# Reading an antibody interface on a DUF433 protein, mutant by mutant

The starting design is an antibody Fv that sits across several helices and loops of its target, a DUF433 domain-containing protein from Cyanophyceae. Every structure and outcome here comes from computed models of the complex, not from measurement.

Target: MTHQELETQLLALTPTEKAEAIQILTQTLNQGSYRITKTPGVCGSEACIANTRIPIWLLVESRRLGITEAQLLNDYPHISAADLVNAWAYANAHPEEIAAAIDKNEAA

Starting design: VH: QVQLVQSGAEVKKPGASVKVSCKASGYTFTQYRMHWVRQAPGQGLEWMGYIIPKSGRTKYNEKFKGKATMTSDTSASTAYMELSSLRSDDTAVYYCARALPLTTALDYWGQGTTVTVSS VL: DIVMTQSPSTLSASVGDRVTITCKASQSGDKYLAWYQQKPGKAPKLLISDTTNLRSGVPSRFSGSGSGTEFTLTISSLQPDDFATYFCQQANPRGSTFGQGTKLEIK

The two are predicted to dock like this:
């Protein structure tokens, strides 16, 4: 399937179908449900990429600073593209949680 | 080439203050946190804190709150650390260092600035 | 705060030896462990990030391992250039702690 063929198919989806496609793709990329976790004693119980201690708020802050996904994947070879997709989805679903976590780490 | 160049050695009397500079080149200064680490003579490394140059926001090791003040000038790609109310046990080498985006691991270091506090 | 304890404090070894330096964290679970080499009068050099990630330009004889509270730096065949002080670091995003250092000396 070409890029143009894929794009055409995705753009033709209804809003409901787009949401379902995102969920299916996220599940297949994650291979077994280990995605974003909150674990007592890990990163202060903040949301992290599963099996890492990389908090979602830190990923969001790094992105705001202009760090690209390519830079992150190159510098952290144990992080997958699927991990980043799940992190962005989590941040989008929990915007107040992430903003509060970023504010906790900052003083001006 | 990423390079961090610090200001020269300082000799100060107790009670004075000192401001150390760290000029960055070879990368986008605003994309990375800048950390400060001290090393007293014959001692190990001690993390002091960081600044986020893009926002000016800081995080301090509790030990150095009130002692250290970290600032930056993004137009000059330069980070600063000021130490106030100097005492003899503030005598150390002070390093600036750039952190990797997702950790506080420090991939590039300045040459260090020796601050000597003596009466 | 996490306390990082290195052992041994001083290690004497010969060229060609396999050496290990251990770093123990007071709390479990962080994979943000970094290792540094420092020679007298010089700034530290990052060798390994994220427990096992060898930094570009660092010789392959250096490796890192560990999980939970115990981490190791291994030099598989010691070279003359490797005599230095080594530090571990818990590189927590909200704060950082260094181990006290291990001085690796020529026997």
């Amino acid at each position: 399937m070409t890029h143009q063929e894929l794009e055409t198919q995705l753009l033709a989806l209804t809003p409901t179908e787009k949401a379902e496609a995102i969920q299916i793709l996220t599940q297949t990329l994650n291979q077994g449900s280990y995605r974003i976790t909150k674990t007592p004693g890990v990163c202060g119980s903040e949301a992290c990429i599963a099996n890492t201690r990389i908090p979602i708020w830190l990923l969001v802050e790094s992105r705001r600073l202009g760090i690209t996904e390519a830079q992150l994947l190159n510098d952290y070879p144990h992080i997958s593209a699927a991990d980043l997709v799940n992190a962005w989805a989590y941040a989008n679903a929990h915007p107040e949680e992430i903003a509060a976590a970023i504010d906790k780490n900052e003083a001006a | 080439q990423v390079q961090l160049v610090q200001s020269g050695a300082e000799v100060k009397k107790p009670g004075a203050s000192v401001k150390v500079s760290c000029k960055a080149s070879g990368y986008t200064f605003t994309q990375y946190r800048m950390h400060w680490v001290r090393q007293a003579p014959g001692q190990g490394l001690e993390w002091m804190g960081y600044i986020i140059p893009k926002s000016g926001r800081t995080k301090y090791n509790e030990k150095f709150k009130g002692k250290a003040t970290m600032t930056s000038d993004t137009s000059a790609s330069t980070a600063y650390m000021e130490l106030s109310s100097l005492r003899s046990d503030d005598t150390a080498v002070y390093y600036c260092a750039r952190a990797l985006p997702l950790t506080t691991a420090l991939d590039y270091w300045g040459q260090g600035t020796t601050v000597t506090v003596s009466s | 705060d996490i306390v990082m304890t290195q052992s041994p404090s001083t290690l004497s070894a010969s060229v060609g030896d396999r050496v290990t330096i251990t770093c123990k964290a007071s709390q479990s679970g962080d994979k943000y462990l970094a290792w540094y080499q420092q020679k007298p009068g010089k700034a530290p050099k990052l060798l390994i990030s994220d427990t096992t990630n060898l930094r570009s330009g660092v010789p392959s004889r250096f490796s890192g391992s560990g999980s939970g509270t115990e981490f190791t730096l291994t030099i598989s065949s010691l070279q003359p250039d490797d005599f230095a002080t080594y530090f571990c670091q818990q590189a927590n995003p909200r704060g950082s702690t260094f181990g006290q250092g291990t001085k690796l000396e020529i026997k």

Residues are numbered sequentially along each chain, not by an antibody scheme. Heavy-chain L102, in CDR-H3, nestles among target I54, L58, L59, L72 and Y76. Around this hydrophobic patch lie salt bridges: heavy-chain R33 pairs with target E61, heavy-chain R57 with target D103 and E106, light-chain D30 with target R53, and light-chain R94 with target E46. Each mutant is built on the current lead and compared with it, beginning with this design.

## 1. Heavy-chain R33→I + L100→F

With heavy-chain R33→I + L100→F, the design is far less likely to bind, by the model. R33 pairs with target E61 in the lead, while L100 only grazes target Y76. The mutant cannot be placed reliably. Lost charge or added bulk could be responsible, and neither mutation is kept.

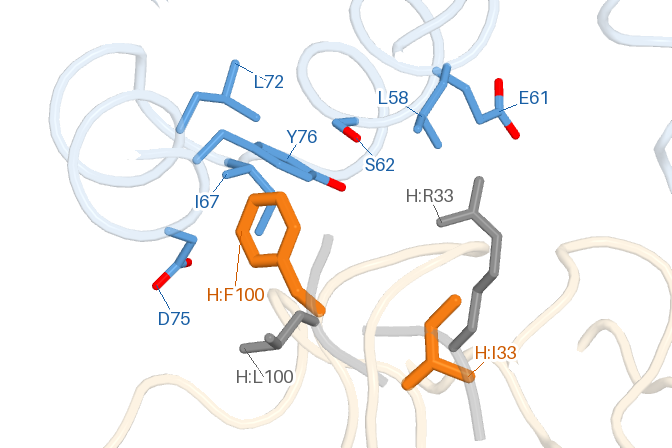
Heavy-chain R33→I + L100→F near target E61, D75 and Y76, with old side chains in gray, new ones in orange and target residues in blue. Each close-up shows one of several predicted models, with close polar atoms joined by dashes; the description keeps to bonds found in a majority of the models.

## 2. Light-chain R55→I

Light-chain R55→I leaves the prediction about level. The arginine only brushes target D75, and isoleucine makes no lasting contact, so this CDR-L2 position seems to contribute little here. The current lead stays.

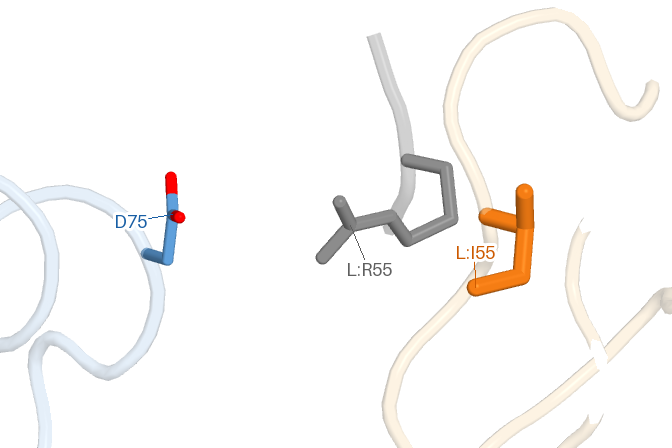
Light-chain R55→I beside target D75.

## 3. Heavy-chain I52→T + light-chain N53→T

The modelled interface is no better or worse with heavy-chain I52→T + light-chain N53→T. Heavy-chain T52 still rests on target L65, but light-chain T53 gives up a hydrogen bond to the backbone of target D75 and packing on P77. Elsewhere, light-chain R94 loses some contacts while heavy-chain R33 and Y50 pick up target E106. These shifts may cancel, and the pair is set aside.

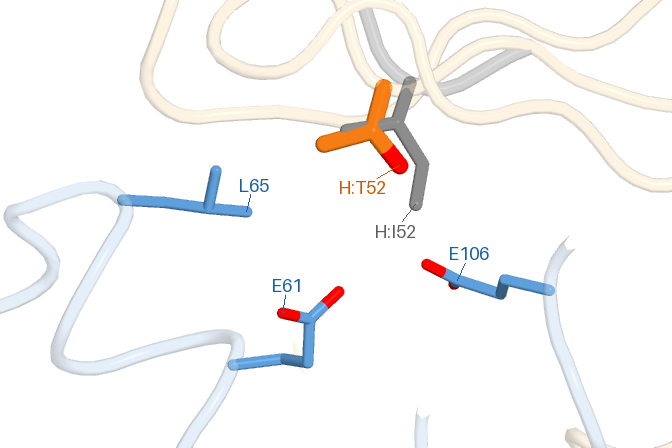
Heavy-chain I52→T near target E61, L65 and E106.

## 4. Heavy-chain Y50→W

Heavy-chain Y50→W comes out roughly even in the prediction. Tyrosine hydrogen-bonds to target N105, whereas tryptophan packs against it, apparently a fair exchange. The current lead keeps its tyrosine.

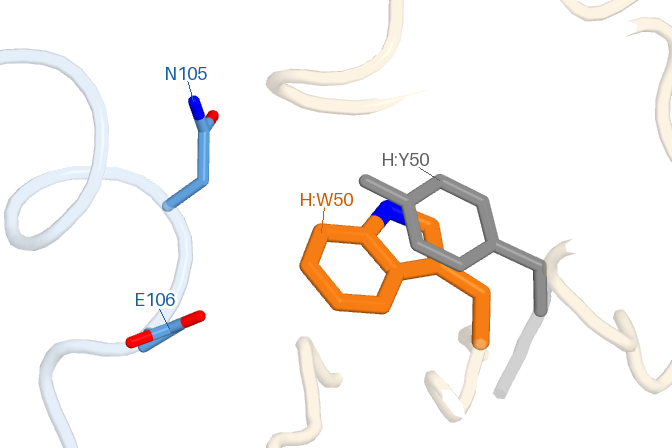
Heavy-chain Y50→W beside target N105 and E106.

## 5. Light-chain R94→Y

With light-chain R94→Y, the modelled interface improves, and this mutant becomes the current lead. The CDR-L3 arginine forms a salt bridge with target E46 but also lies near the like charge of target K104. Tyrosine hydrogen-bonds to target E46, W57 and the C43 backbone, and packs against these residues, P55 and N105.

A neutral ring with a polar tip probably suits this mixed surface, covering it without repulsion. Heavy-chain R33 and Y50 also gain contacts with target E106.

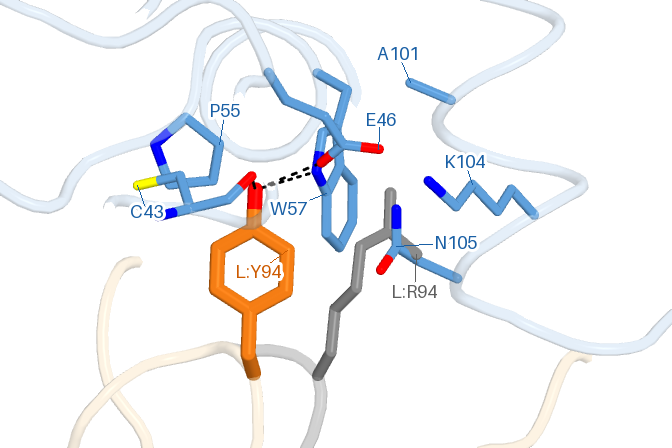
Light-chain R94→Y among target C43, E46, P55, W57, K104 and N105.

## 6. Heavy-chain L102→A

Heavy-chain L102→A comes out far behind in the prediction. Leucine packs against target L58, L59, L72 and Y76, and with alanine no dependable binding position emerges. A methyl group is presumably too small to fill this hydrophobic patch, so leucine stays.

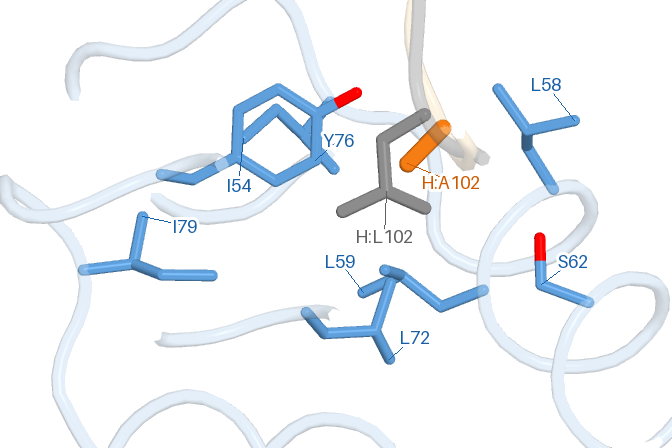
Heavy-chain L102→A among target I54, L58, L59, L72 and Y76.

## 7. Heavy-chain Q31→T + light-chain Y94→R

Heavy-chain Q31→T + light-chain Y94→R is less likely to bind, by the model, and is dropped. Threonine trades a hydrogen bond to the backbone of target G66 for packing on I67. Arginine restores the salt bridge with target E46 but lacks the ring's packing on P55 and W57. Mutant 5 suggests that this reversal is costly, while the threonine's own effect is unclear.

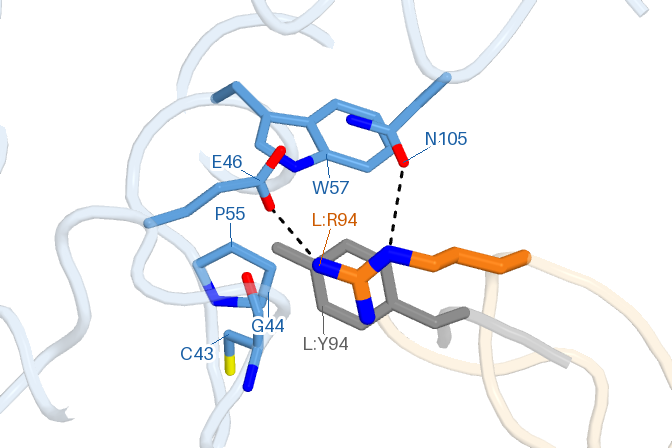
Light-chain Y94→R near target C43, E46, P55, W57 and N105.

## 8. Heavy-chain R33→S + light-chain Y94→A

Under heavy-chain R33→S + light-chain Y94→A, the modelled interface deteriorates sharply. The pair removes both the arginine that bridges to target E61 and E106 and the ring that covers target P55 and W57. No trustworthy complex remains to show which loss matters more, and the current lead stands.

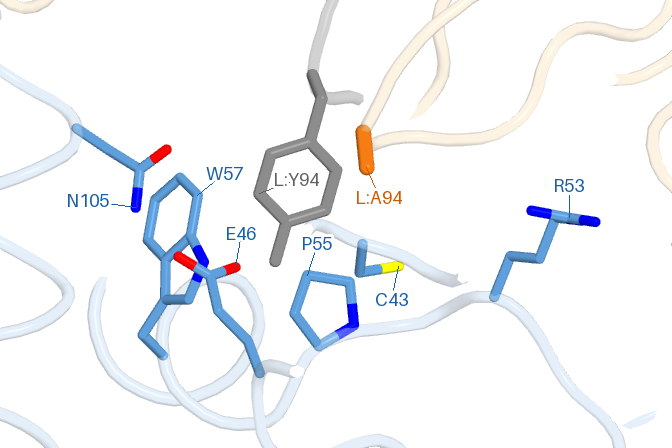
Light-chain Y94→A near target C43, E46, P55 and W57.

## 9. Heavy-chain I52→P

Heavy-chain I52→P falls behind in the prediction and is not kept. Isoleucine leans on target L65, whereas proline meets E106. Heavy-chain R33 loses its salt bridge with target E61, and heavy-chain Y50 lets go of target E106. Proline's constrained backbone may reshape CDR-H2 and disturb its neighbors.

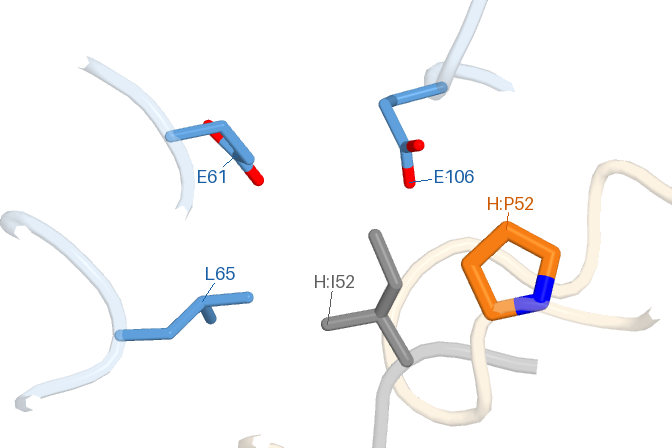
Heavy-chain I52→P near target E61, L65 and E106.

## 10. Heavy-chain L100→F + light-chain Y94→L

Combining heavy-chain L100→F + light-chain Y94→L makes binding much less likely, by the model. In the current lead, L100 skims target D75 and Y76, and Y94 makes hydrogen bonds that a leucine side chain cannot. The mutant's placement is too uncertain to read new contacts. L100→F also features in mutant 1, but neither case isolates it. Both mutations are discarded.

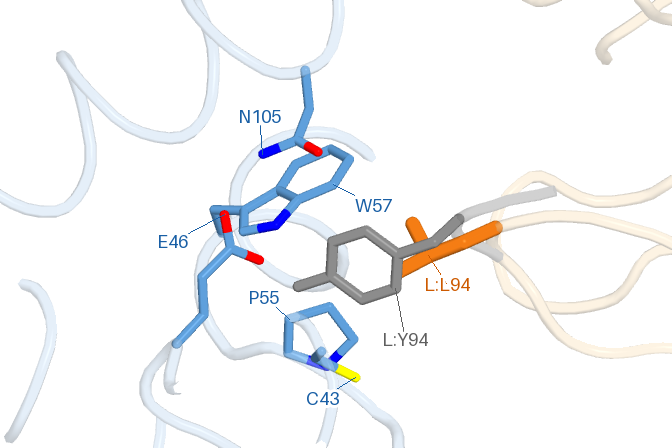
Light-chain Y94→L among target C43, E46, P55, W57 and N105.

## 11. Heavy-chain Y32→H

The modelled interface deteriorates with heavy-chain Y32→H. Either ring packs on target I67, but only tyrosine hydrogen-bonds to target Q71. Histidine is probably too short to span that gap from CDR-H1, and tyrosine stays.

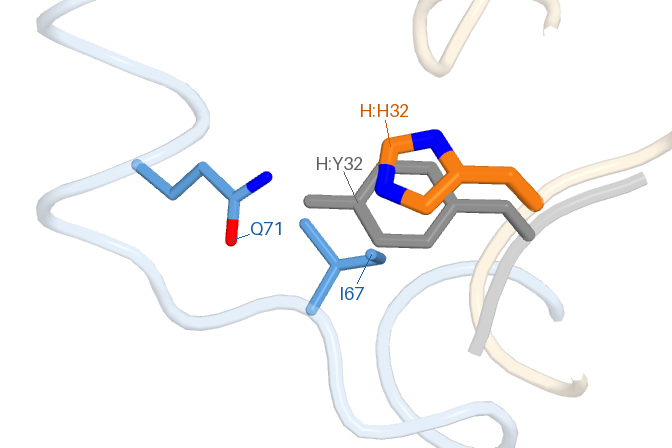
Heavy-chain Y32→H beside target I67 and Q71.

## 12. Heavy-chain Q31→D

Heavy-chain Q31→D lands far behind the current lead in the prediction. Glutamine hydrogen-bonds to the backbone of target G66, while the aspartate mutant finds no convincing position. Aspartate cannot donate a side-chain hydrogen bond, and its charge may be unwelcome at a site rich in acidic residues.

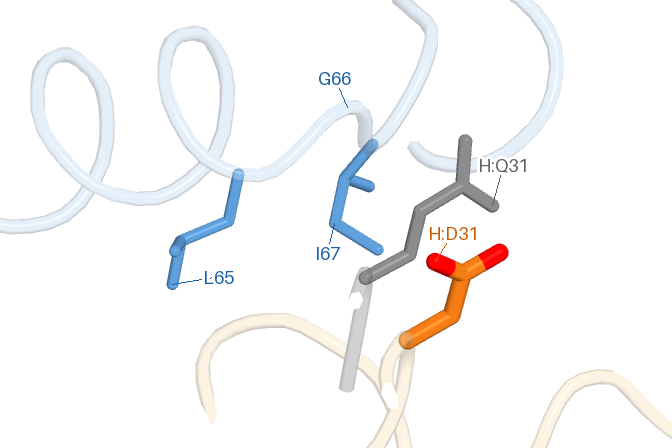
Heavy-chain Q31→D near target L65, G66 and I67.

## 13. Heavy-chain L100→D + light-chain Y32→H

Heavy-chain L100→D + light-chain Y32→H is far less likely to bind, by the model, and is left behind. Aspartate would put a negative charge near target D75, and histidine replaces a tyrosine that packs on target R53 and hydrogen-bonds to the R53 and I54 backbone. Either could hurt, but there is no reliable structure to settle it.

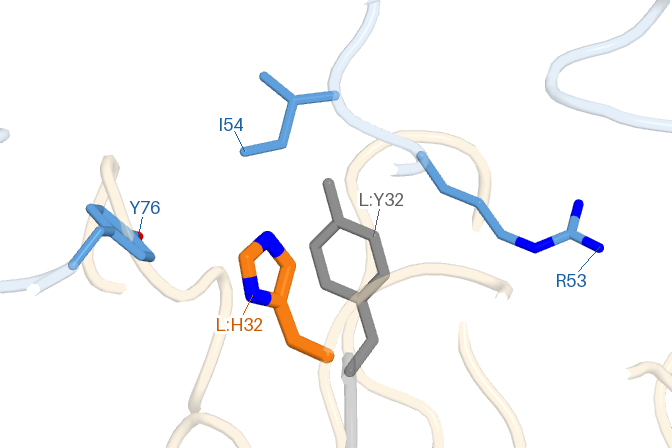
Light-chain Y32→H, laid onto the current lead's pose, near target R53, I54 and Y76.

## 14. Heavy-chain Y32→H + light-chain Y94→R

With heavy-chain Y32→H + light-chain Y94→R, the modelled interface deteriorates badly. Histidine now holds neither target I67 nor Q71. Arginine pairs with target E46 but again sits near K104, and heavy-chain R33 and Y50 lose target E106. The costs suggested by mutants 5 and 11 appear to accumulate, so the current lead stays.

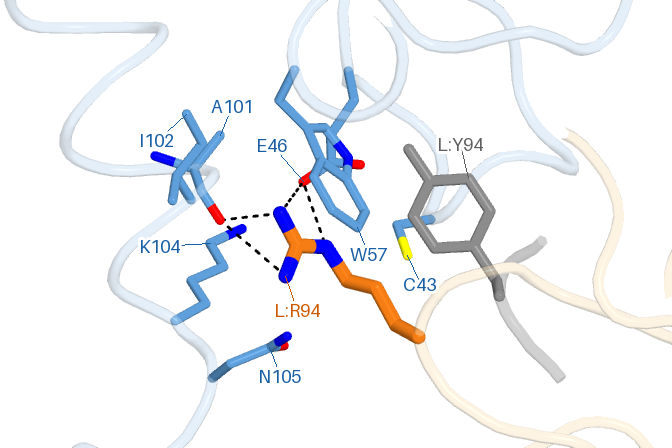
Light-chain Y94→R near target E46, W57, A101 and K104.

## 15. Heavy-chain R57→K + light-chain Y94→K

Heavy-chain R57→K + light-chain Y94→K trails the current lead by a wide margin in the prediction. Heavy-chain K57 still touches target E106 but loses arginine's other contacts, including the salt bridge with D103. Light-chain K94 pairs with target E46 and touches W57, yet misses C43, P55 and N105. Positive charge alone seems insufficient, though the two effects cannot be separated.

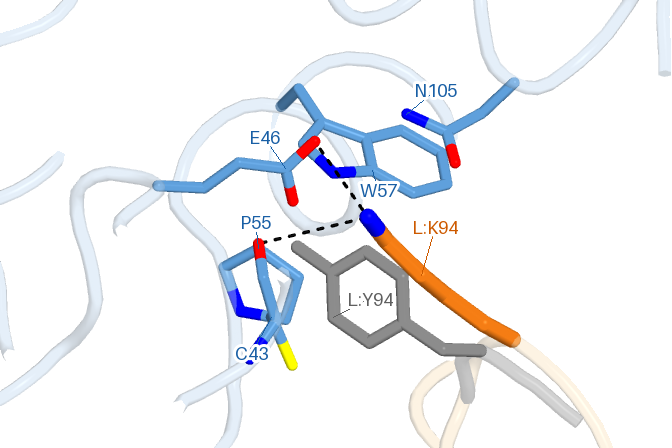
Light-chain Y94→K among target C43, E46, P55, W57 and N105.

## 16. Heavy-chain Q31→S + T104→F

Heavy-chain Q31→S + T104→F comes out ahead in the prediction and becomes the current lead. Serine hydrogen-bonds to the target backbone at L65 instead of G66. Phenylalanine just reaches target L58, where threonine has no lasting contact.

Heavy-chain L102 also gains packing on target I54, and the backbones of heavy-chain T103 and light-chain G29 bond to target Y76 and R53, respectively. The loops may be seated more snugly, but neither mutation can take sole credit.

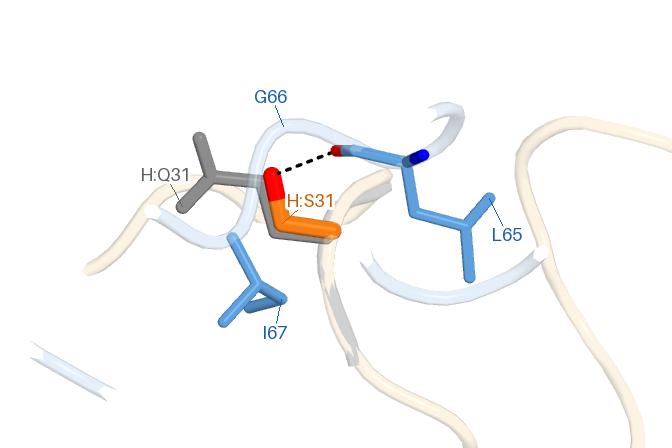
Heavy-chain Q31→S near target L65, G66 and I67.

## 17. Light-chain Y32→F + P93→Y

With light-chain Y32→F + P93→Y, the modelled interface improves greatly, and both mutations are kept. F32 retains packing on target R53 and I54 and adds Y76. Where proline touches target P55 and L58, Y93 covers P55, W57 and N105.

Heavy-chain R57 gains a salt bridge with target E106 as heavy-chain Y50 leaves it, and heavy-chain L100 and P101 settle against target D75. Broader aromatic packing is a plausible cause, with each mutation's share unknown.

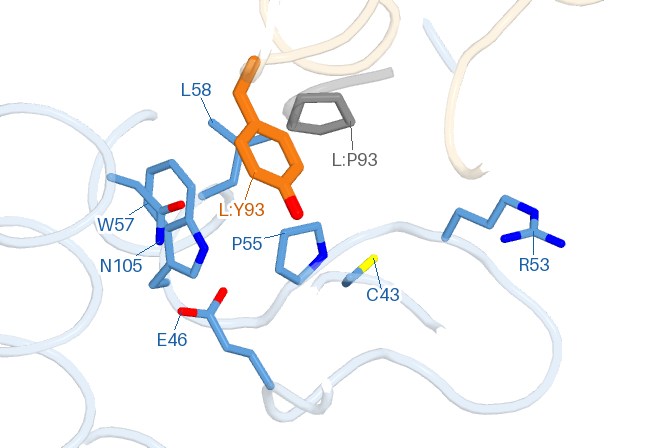
Light-chain P93→Y near target P55, W57, L58 and N105.

## The final design

Mutant 17 is the best of the series and far more likely to bind than the start, by the model. It carries heavy-chain Q31→S + T104→F and light-chain Y32→F + P93→Y + R94→Y, and its interface is predicted with confidence.

Final design: VH: QVQLVQSGAEVKKPGASVKVSCKASGYTFTSYRMHWVRQAPGQGLEWMGYIIPKSGRTKYNEKFKGKATMTSDTSASTAYMELSSLRSDDTAVYYCARALPLTFALDYWGQGTTVTVSS VL: DIVMTQSPSTLSASVGDRVTITCKASQSGDKFLAWYQQKPGKAPKLLISDTTNLRSGVPSRFSGSGSGTEFTLTISSLQPDDFATYFCQQANYYGSTFGQGTKLEIK

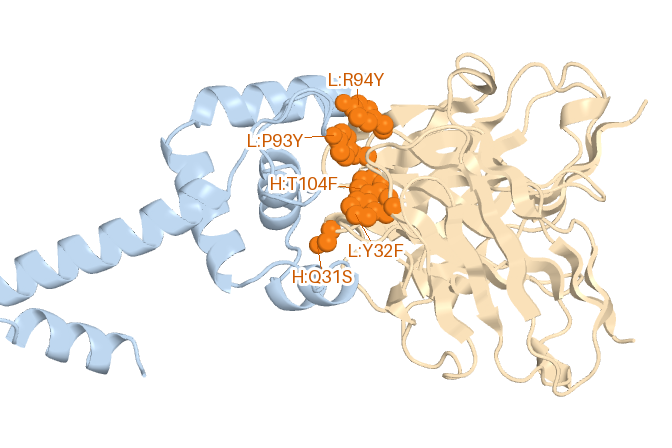
The whole final complex, with the target in pale blue, the binder in pale orange and side chains that differ from the start as orange spheres.

## What this target wants from a binder

The predictions favor a substantial hydrophobic side chain at heavy-chain 102, where leucine fills the patch around target L58, L59, L72 and Y76. They also favor aromatic cover for target P55, W57 and N105. Tyrosine beats arginine at light-chain 94, although in the final model light-chain Y93 occupies that surface and Y94 is not among the main contacts. Light-chain F32 and heavy-chain F104 add packing, but, like Y93, each is supported only as half of a pair.

Around the rim, the favored designs keep heavy-chain R33 and R57 facing the target's acidic E61, D103 and E106, and light-chain D30 facing target R53. They have a neutral hydrogen-bonding residue at heavy-chain 31 and a tyrosine at heavy-chain 32 that reaches target Q71.

The models argue most directly against alanine at heavy-chain 102, aspartate at heavy-chain 31, histidine at heavy-chain 32 and proline at heavy-chain 52. Replacing heavy-chain R33, R57 or L100 also looks risky, though that evidence comes only from paired mutations.